# Mutating a minibinder against a Xanthomonadales hemerythrin-like protein

The target is a hemerythrin-like domain-containing protein from Xanthomonadales.

Target sequence: MRDILATLKREHDQLRDLHRQLSATPDEQDELRKDLLNRIEAVLIPHAKWEELKFYPAFNDRANHEQQLLFAKAMQEHRVVEKAVLPDLHAADIEGRQFAGSAAVLEELIVHHAKEEETQMFTAARKMFSPQELAEMDEQYADWKDSALAGALEMHAQVKTAAKAMLRSPSSPG

Starting binder: MTEEDRREFRLMMISFYQDKLRILRNAIARAERNGIGPSPEAVAEVHRLIRLAERFIAELEEKLQ

Here is the predicted structure of the unmutated complex.
């Protein structure tokens, strides 16, 4: 039986791998950095927004006083990423040291946040929610992310490739 | 997920596709100004993506009705 906690953890695994790749890029690898950042956001933004809108409120509704701290901290970590780190990363010169610094901070925040969720919040959630409830949340998340989001992610990659090709001077294969 | 949540997501997706249209249309306009054309294949792909994005926006807007 599928469950939302397994899905969210699998996405954490994807994010950890992508952030590791991004942090390992040399400054001059601007196309790789742009591609990795787009792939990170394609996983991160839907994941974080669904957590904020659905999972975290459901968790907090059943949480005791100490577990409500897990909710409050998670919400603040999301806010820092959304309101500070991602905007600064997008504003930075993709080849420069400010980009590299913002990417390193983003990686540290995501890795810390994911580990804390997996070890504390998800462990508590398995006791709060029945297997049936976790399966229903997983189906809701899948519907929320459905073909429209999948099409958007594919379109984003294709648009970047096509726009780049429009800037190139024609050259003979040779 | 509530109906309001679905509506918010659809609005976000419309904005996302509108940004892609802006990028694609700017690429066409830039190529026309510069006089040195990209390959016919590159131009065709941009036009295909424009039509695809327009279709997705229309489908999302229909679901908002």
């Amino acid at each position: 039986m599928r469950d939302i906690l397994a899905t969210l953890k699998r996405e954490h695994d994807q994010l950890r791998d992508l952030h590791r790749q991004l942090s390992a890029t040399p400054d001059e690898q601007d196309e790789l950095r742009k591609d990795l950042l787009n792939r990170i956001e394609a996983v991160l933004i839907p994941h974080a927004k669904w957590e904020e809108l659905k999972f975290y409120p459901a968790f907090n509704d059943r949480a005791n006083h100490e577990q409500q701290l897990l909710f409050a901290k998670a919400m603040q970590e999301h806010r820092v990423v959304e309101k500070a780190v991602l905007p600064d990363l997008h504003a930075a010169d993709i080849e420069g040291r400010q980009f590299a610094g913002s990417a390193a901070v983003l990686e540290e925040l995501i890795v810390h946040h994911a580990k804390e969720e997996e070890t504390q919040m998800f462990t508590a959630a398995r006791k709060m929610f029945s297997p049936q409830e976790l399966a229903e949340m997983d189906e809701q998340y899948a519907d929320w992310k459905d073909s429209a989001l999948a099409g958007a992610l594919e379109m984003h990659a294709q648009v970047k490739t096509a726009a780049k090709a429009m800037l190139r001077s024609p050259s003979s294969p040779g | 997920m509530t109906e309001e949540d679905r509506r918010e997501f659809r609005l976000m997706m419309i904005s996302f596709y509108q940004d892609k249209l802006r990028i694609l249309r700017n690429a066409i306009a830039r190529a026309e100004r510069n006089g040195i054309g990209p390959s016919p294949e590159a131009v065709a792909e941009v036009h295909r993506l424009i039509r695809l994005a327009e279709r997705f926006i229309a489908e999302l807007e229909e679901k908002l009705q």

All structures and binding effects here come from computation, not measurement, and may be mistaken.

## Y17T

Y17 sits on the binder's first helix and has no assignable contacts, because the starting design cannot be placed reliably on the target. Replacing it with threonine is predicted to impair binding. The mutant's placement is also uncertain, so contacts cannot explain the loss.

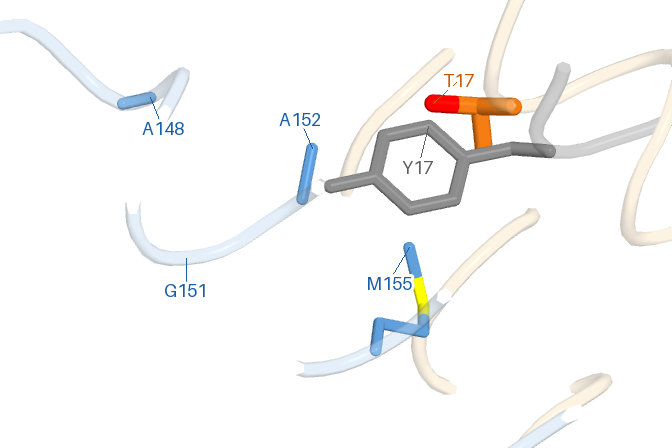
Y17T near target A152 and M155, with the old side chain gray, the new one orange and target residues blue. Throughout, dashed lines are the polar contacts of just the one model drawn; some don't hold up in repeat predictions, and the text doesn't count them.

## M13F/Y17F/L24F

Three first-helix residues, none with known partners, become phenylalanine. The predicted effect is negative. The added aromatic surface yields no defined binding mode, and no single mutation can be blamed.

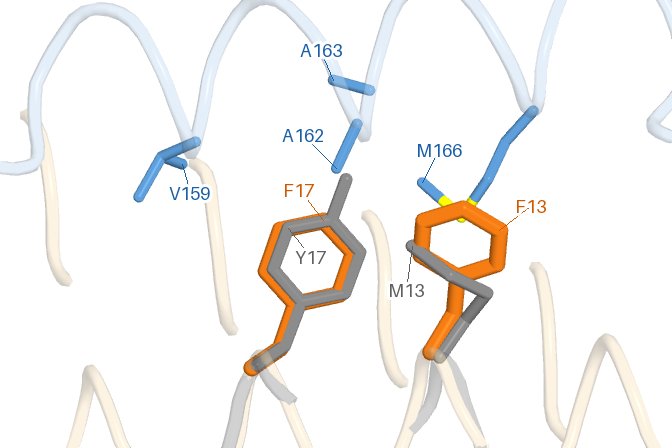
M13F and Y17F near target V159 and M166, with the old binder superposed on the new pose.

## L49Y

On the second helix, L49, whose partners are likewise unknown, becomes tyrosine. This is predicted to impair binding. The complex remains ill defined and offers no structural reason.

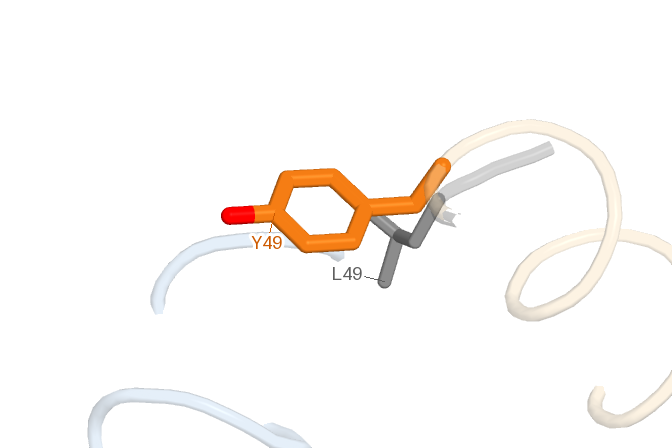
L49Y, with the old binder superposed on the new pose and no target residue close enough to draw.

## K20T/A42V/L49T

This mutant puts β-branched residues at K20 on the first helix and at A42 and L49 on the second, all without established contacts. The effect on predicted binding is negative, and the docking stays uncertain. Such side chains tend to suit helices poorly, which may contribute.

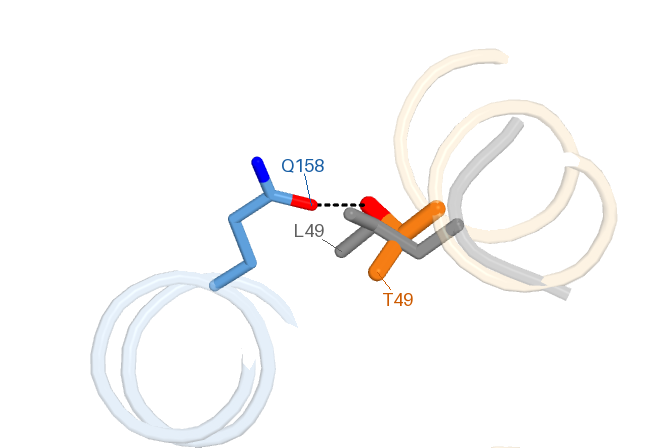
L49T near target Q158, with the old binder overlaid on the new pose.

## R6F/L24Q/P38I

R6 and L24 on the first helix change together with P38 in the loop, again with no contacts to go on. The combination is predicted to impair binding. No dependable pose emerges, and the three effects cannot be separated.

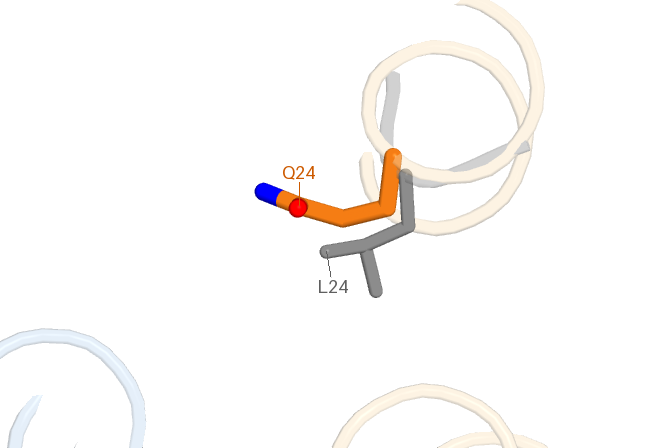
L24Q, with the old binder overlaid on the new pose and no target residue within drawing range.

## M13L/Y17H/K20Y

Leucine, histidine and tyrosine go onto successive turns of the first helix, replacing residues of unknown role. Predicted binding is essentially unchanged. The placement is still unresolved, and the starting design remains the incumbent.

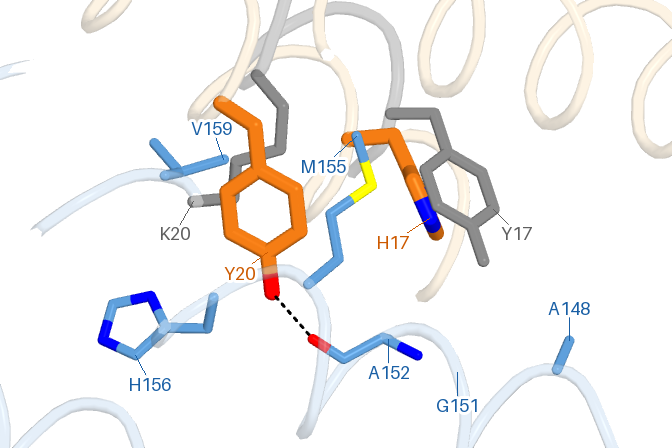
K20Y and Y17H near target M155, H156 and V159.

## K20Q

K20, with no assignable partner, is now mutated alone, to glutamine. The predicted effect is large and positive, and this mutant becomes the incumbent.

The binder now has a defined pose, in which Q20 hydrogen-bonds to target H156 and lies against both H156 and V159. A neutral amide probably suits this partly nonpolar patch because it can hydrogen-bond without the cost of burying a charge. Threonine and tyrosine also remove the charge but bring no gain, so glutamine's reach and geometry may matter, although both of those come with other mutations.

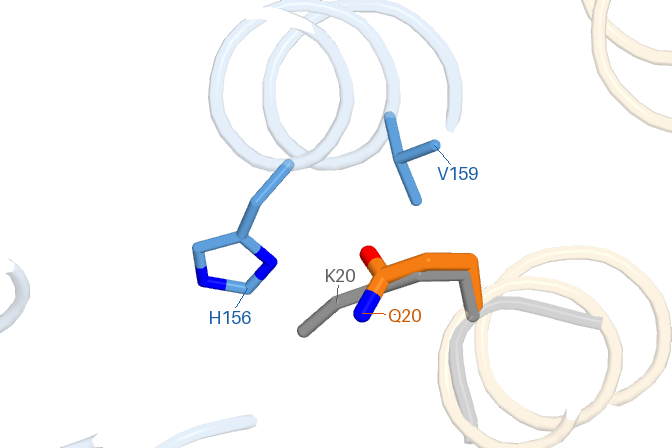
K20Q beside target H156 and V159, with the old binder superposed on the new pose.

## E45W

E45, on the second helix, only grazes target A162. Tryptophan here is predicted to impair binding severely. The defined pose disappears, perhaps because a bulky ring does not fit at this edge of the interface.

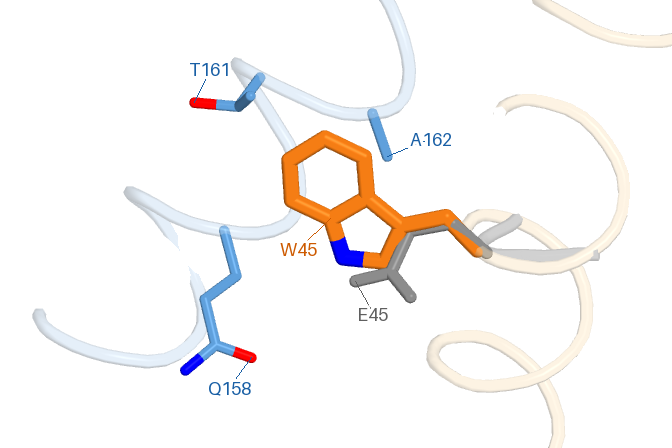
E45W near target Q158, T161 and A162, with the mutant overlaid on the incumbent's pose.

## E45F

The same glutamate, just brushing target A162, becomes phenylalanine. The predicted effect is strongly negative, and the binder again loses its placement. Either aromatic bulk is unwelcome or the carboxylate helps in a way its slight contact does not reveal.

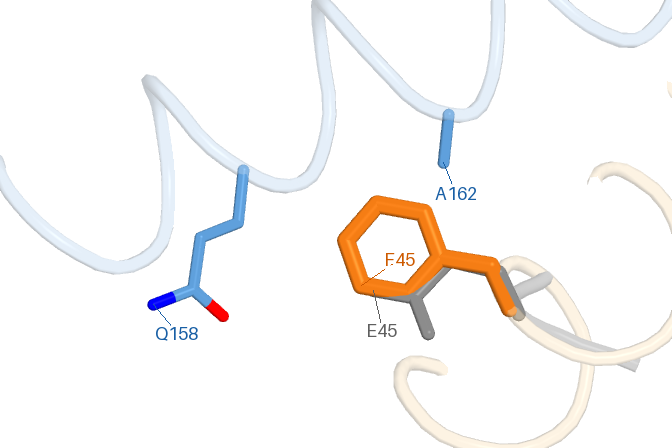
E45F near target Q158 and A162, with the mutant overlaid on the incumbent's pose.

## R22F

R22, on the first helix, holds its positive charge close to target K83. Phenylalanine in its place is predicted to improve binding greatly, making K20Q/R22F the incumbent.

The ring rests on target K83 and P87, and binder D19 gains a salt bridge to that lysine. The likely explanation is that a repulsion gives way to nonpolar packing, leaving the lysine's charge free to pair with an acid. Farther off, binder E8 gains a hydrogen bond to target Q140, and binder I28 replaces A27 against target M166, suggesting that the helix resettles.

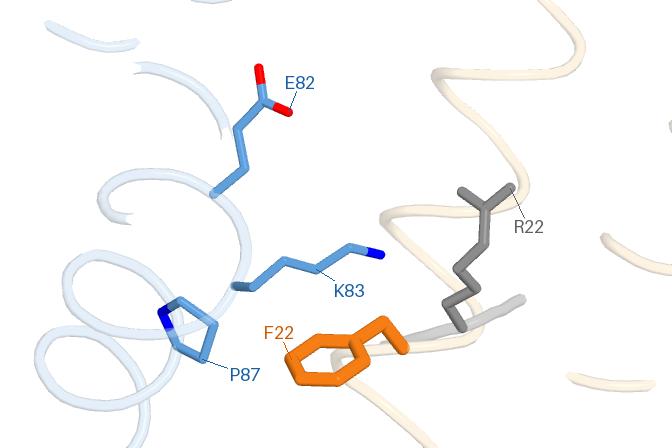
R22F beside target E82, K83 and P87.

## D5T

D5, near the start of the first helix, touches and hydrogen-bonds to target Q140. With threonine, the predicted effect is neutral and the incumbent stays. T5 keeps the hydrogen bond, so the charge seems dispensable. Binder S15 and A31 pick up target K49 and M166, respectively, while binder E8 loses its bond to target Q140.

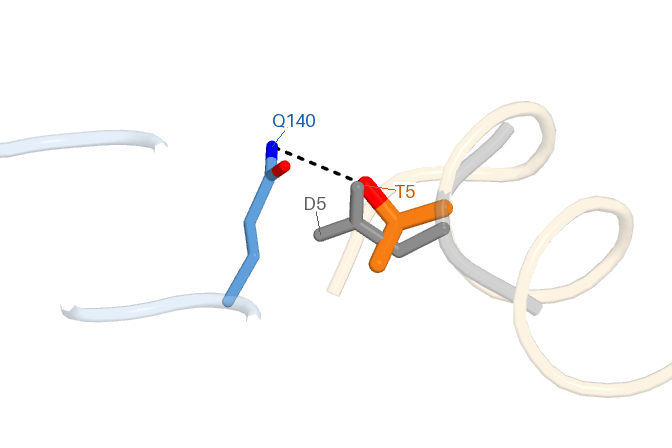
D5T beside target Q140.

## D5T/M12I/G37D

D5T returns with two more mutations. M12, on the first helix, nestles against target W50, L53 and W144, while G37 in the loop skims target R168, S169 and P170. Together the three are predicted to improve binding, and all enter the incumbent.

I12 keeps methionine's partners and adds target K49. T5 now scarcely reaches target Q140, and D37 stays as peripheral as the glycine. Binder S15 and A31 gain packing on target L53 and M166, respectively, and the bond from binder E8 to target Q140 goes. The stiffer isoleucine may fit the tryptophan-lined patch better, but this mutant alone cannot assign credit.

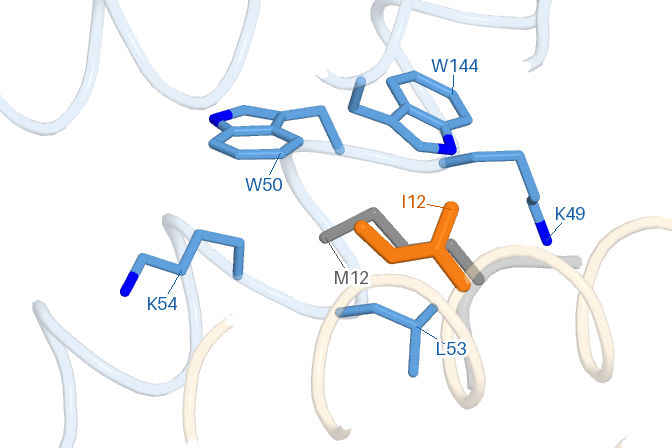
M12I among target K49, W50, L53 and W144.

## I36V

I36, in the loop, leans on target L167 and R168. Shortening it to valine leaves predicted binding about level, so isoleucine stays. V36 keeps both partners and adds target S169, while binder F9 slips off target Q140. Either branched side chain appears adequate.

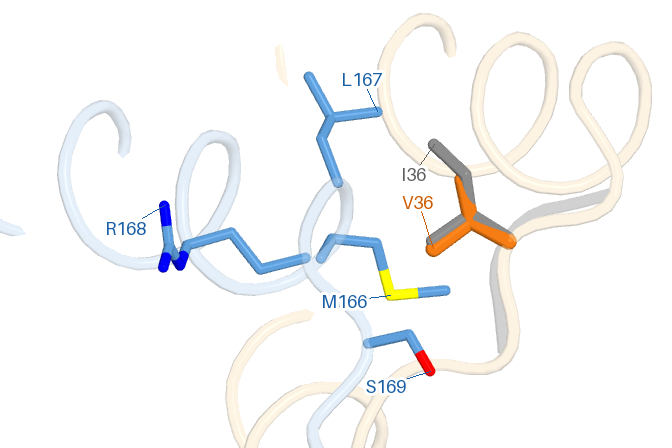
I36V beside target L167, R168 and S169.

## N26D

N26, on the first helix, makes only glancing contact with target P87. Aspartate has no clear predicted effect and is not kept. Its contact is just as faint, so the new charge probably has little to act on.

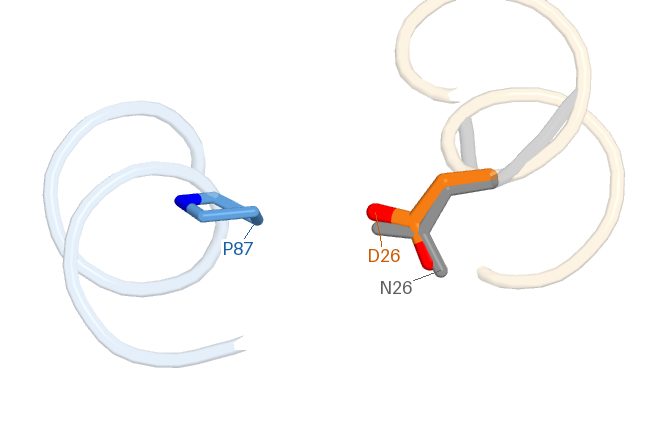
N26D near target P87.

## D37G

D37, at the fringe of target R168, S169 and P170, reverts to glycine. The predicted effect is neutral, and the incumbent keeps its aspartate. Glycine still brushes target S169 and P170. Since this reversion and D5T alone each change little, M12I is the likeliest source of the triple mutant's gain.

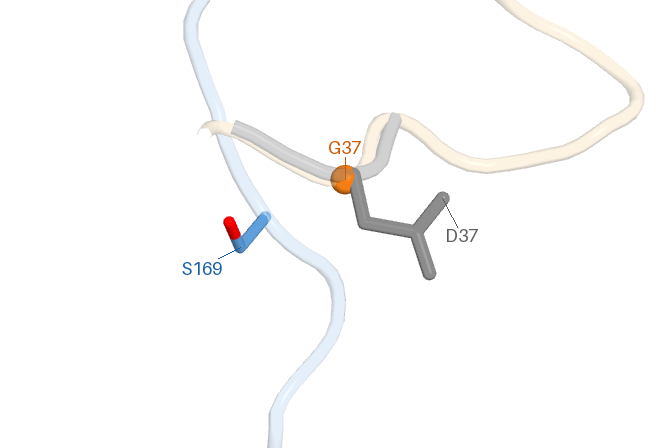
D37G near target S169.

## R30K

R30, late in the first helix, forms a salt bridge with target D88 and lies along target A91 and L167. Lysine is predicted to bind about as well and is not adopted. It retains only the L167 contact, which suggests that the salt bridge adds little net stability.

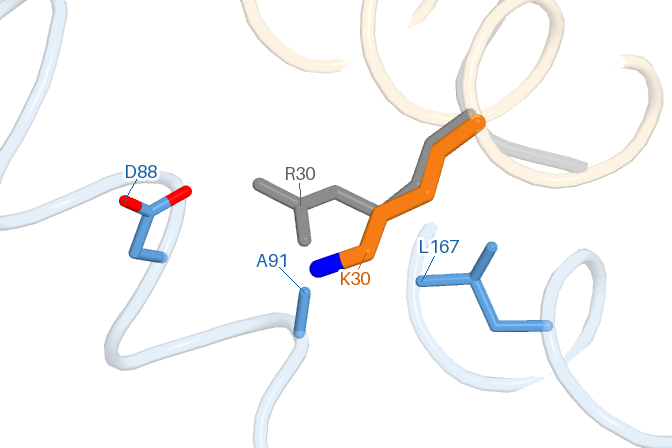
R30K near target D88, A91 and L167.

## L49Q

In the incumbent, L49 on the second helix sits against target Q158 and V159. Glutamine makes little difference to predicted binding, and leucine remains. Q49 trades that packing for a hydrogen bond to target Q158, which loses its bond with binder R48, and binder A31 leaves target M166. The changes may roughly cancel.

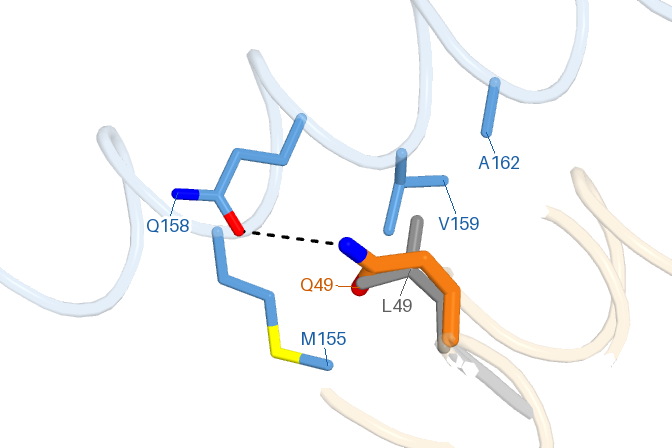
L49Q beside target Q158 and V159.

## Y17I

Y17 on the first helix now rests on target M155. Swapping it for isoleucine is predicted to be neutral, so tyrosine stays. I17 holds the same contact, so a ring seems unnecessary. Binder F16 gains target K49 and M155, perhaps offsetting contacts lost by binder F9, M13 and R48.

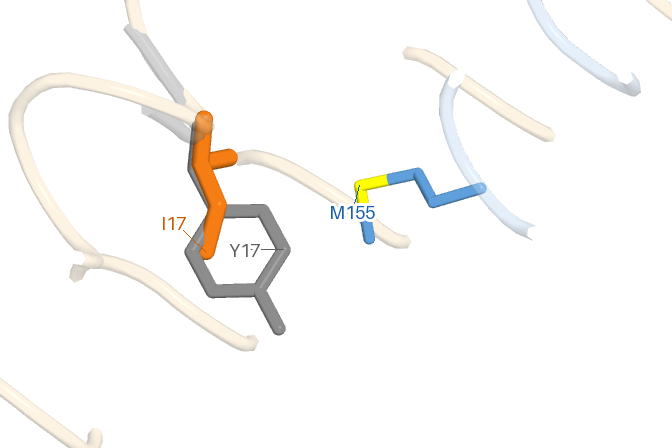
Y17I beside target M155.

## A27W

A27, on the first helix, sets its methyl group against target A163. With tryptophan, the predicted effect is strongly negative. The indole reaches target P87, H90, A91, A163, M166 and L167, but binder A31 loses target M166 and binder I36 loses target R168. Despite its wider reach, the ring probably wedges apart surfaces that alanine lets close.

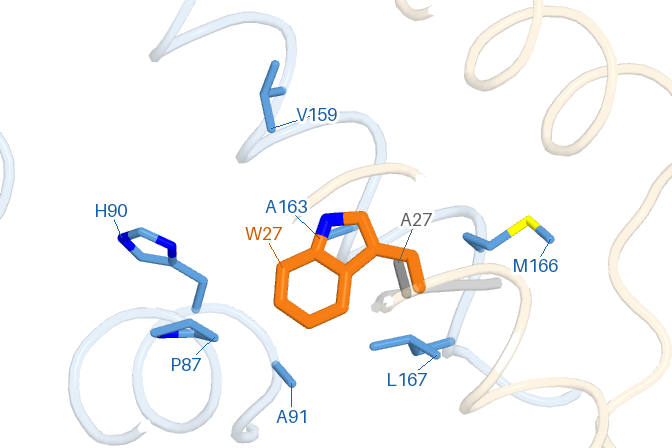
A27W among target P87, H90, A91, A163, M166 and L167.

## The final design: D5T/M12I/K20Q/R22F/G37D

The best design overall has a well-defined modelled interface and is predicted to bind far better than the start.

Final binder: MTEETRREFRLIMISFYQDQLFILRNAIARAERNGIDPSPEAVAEVHRLIRLAERFIAELEEKLQ

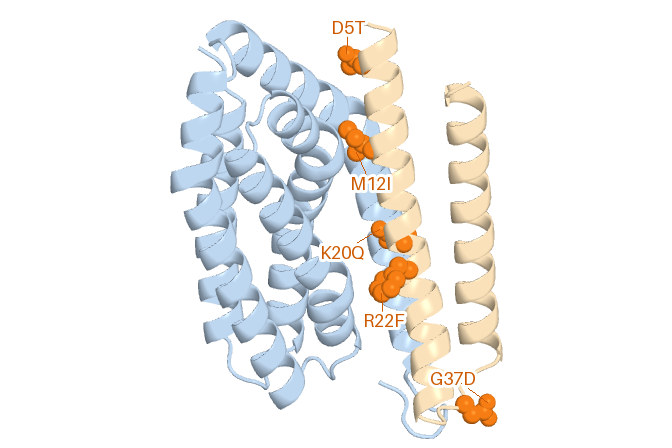
The final complex, with the target pale blue, the binder pale orange and side chains that differ from the start as orange spheres.

## What this target wants

The predictions favor an interface carried mainly by the binder's first helix. The firmest preferences are glutamine at 20, hydrogen-bonding to target H156, and phenylalanine at 22, against target K83. Less directly, they favor isoleucine at 12 on target W50, L53 and W144, flanked by the binder's nonpolar F9, M13 and F16.

Acids complement the target's lysines in the model: binder E8 pairs with target K54, and binder D19 with target K49 and K83. Nonpolar binder residues I28, A31, P38, A42, V43 and V46 surround target M166, and binder Y17, L52 and F56 cover target M155, though most of these are not tested singly. Positions 5, 17, 26, 30, 36, 37 and 49 show some tolerance once the pose is established.

The predictions argue against a positive charge at 20 or 22, an aromatic ring in place of E45, and bulk at 27, where a small side chain appears to let the binder lie close to target A163.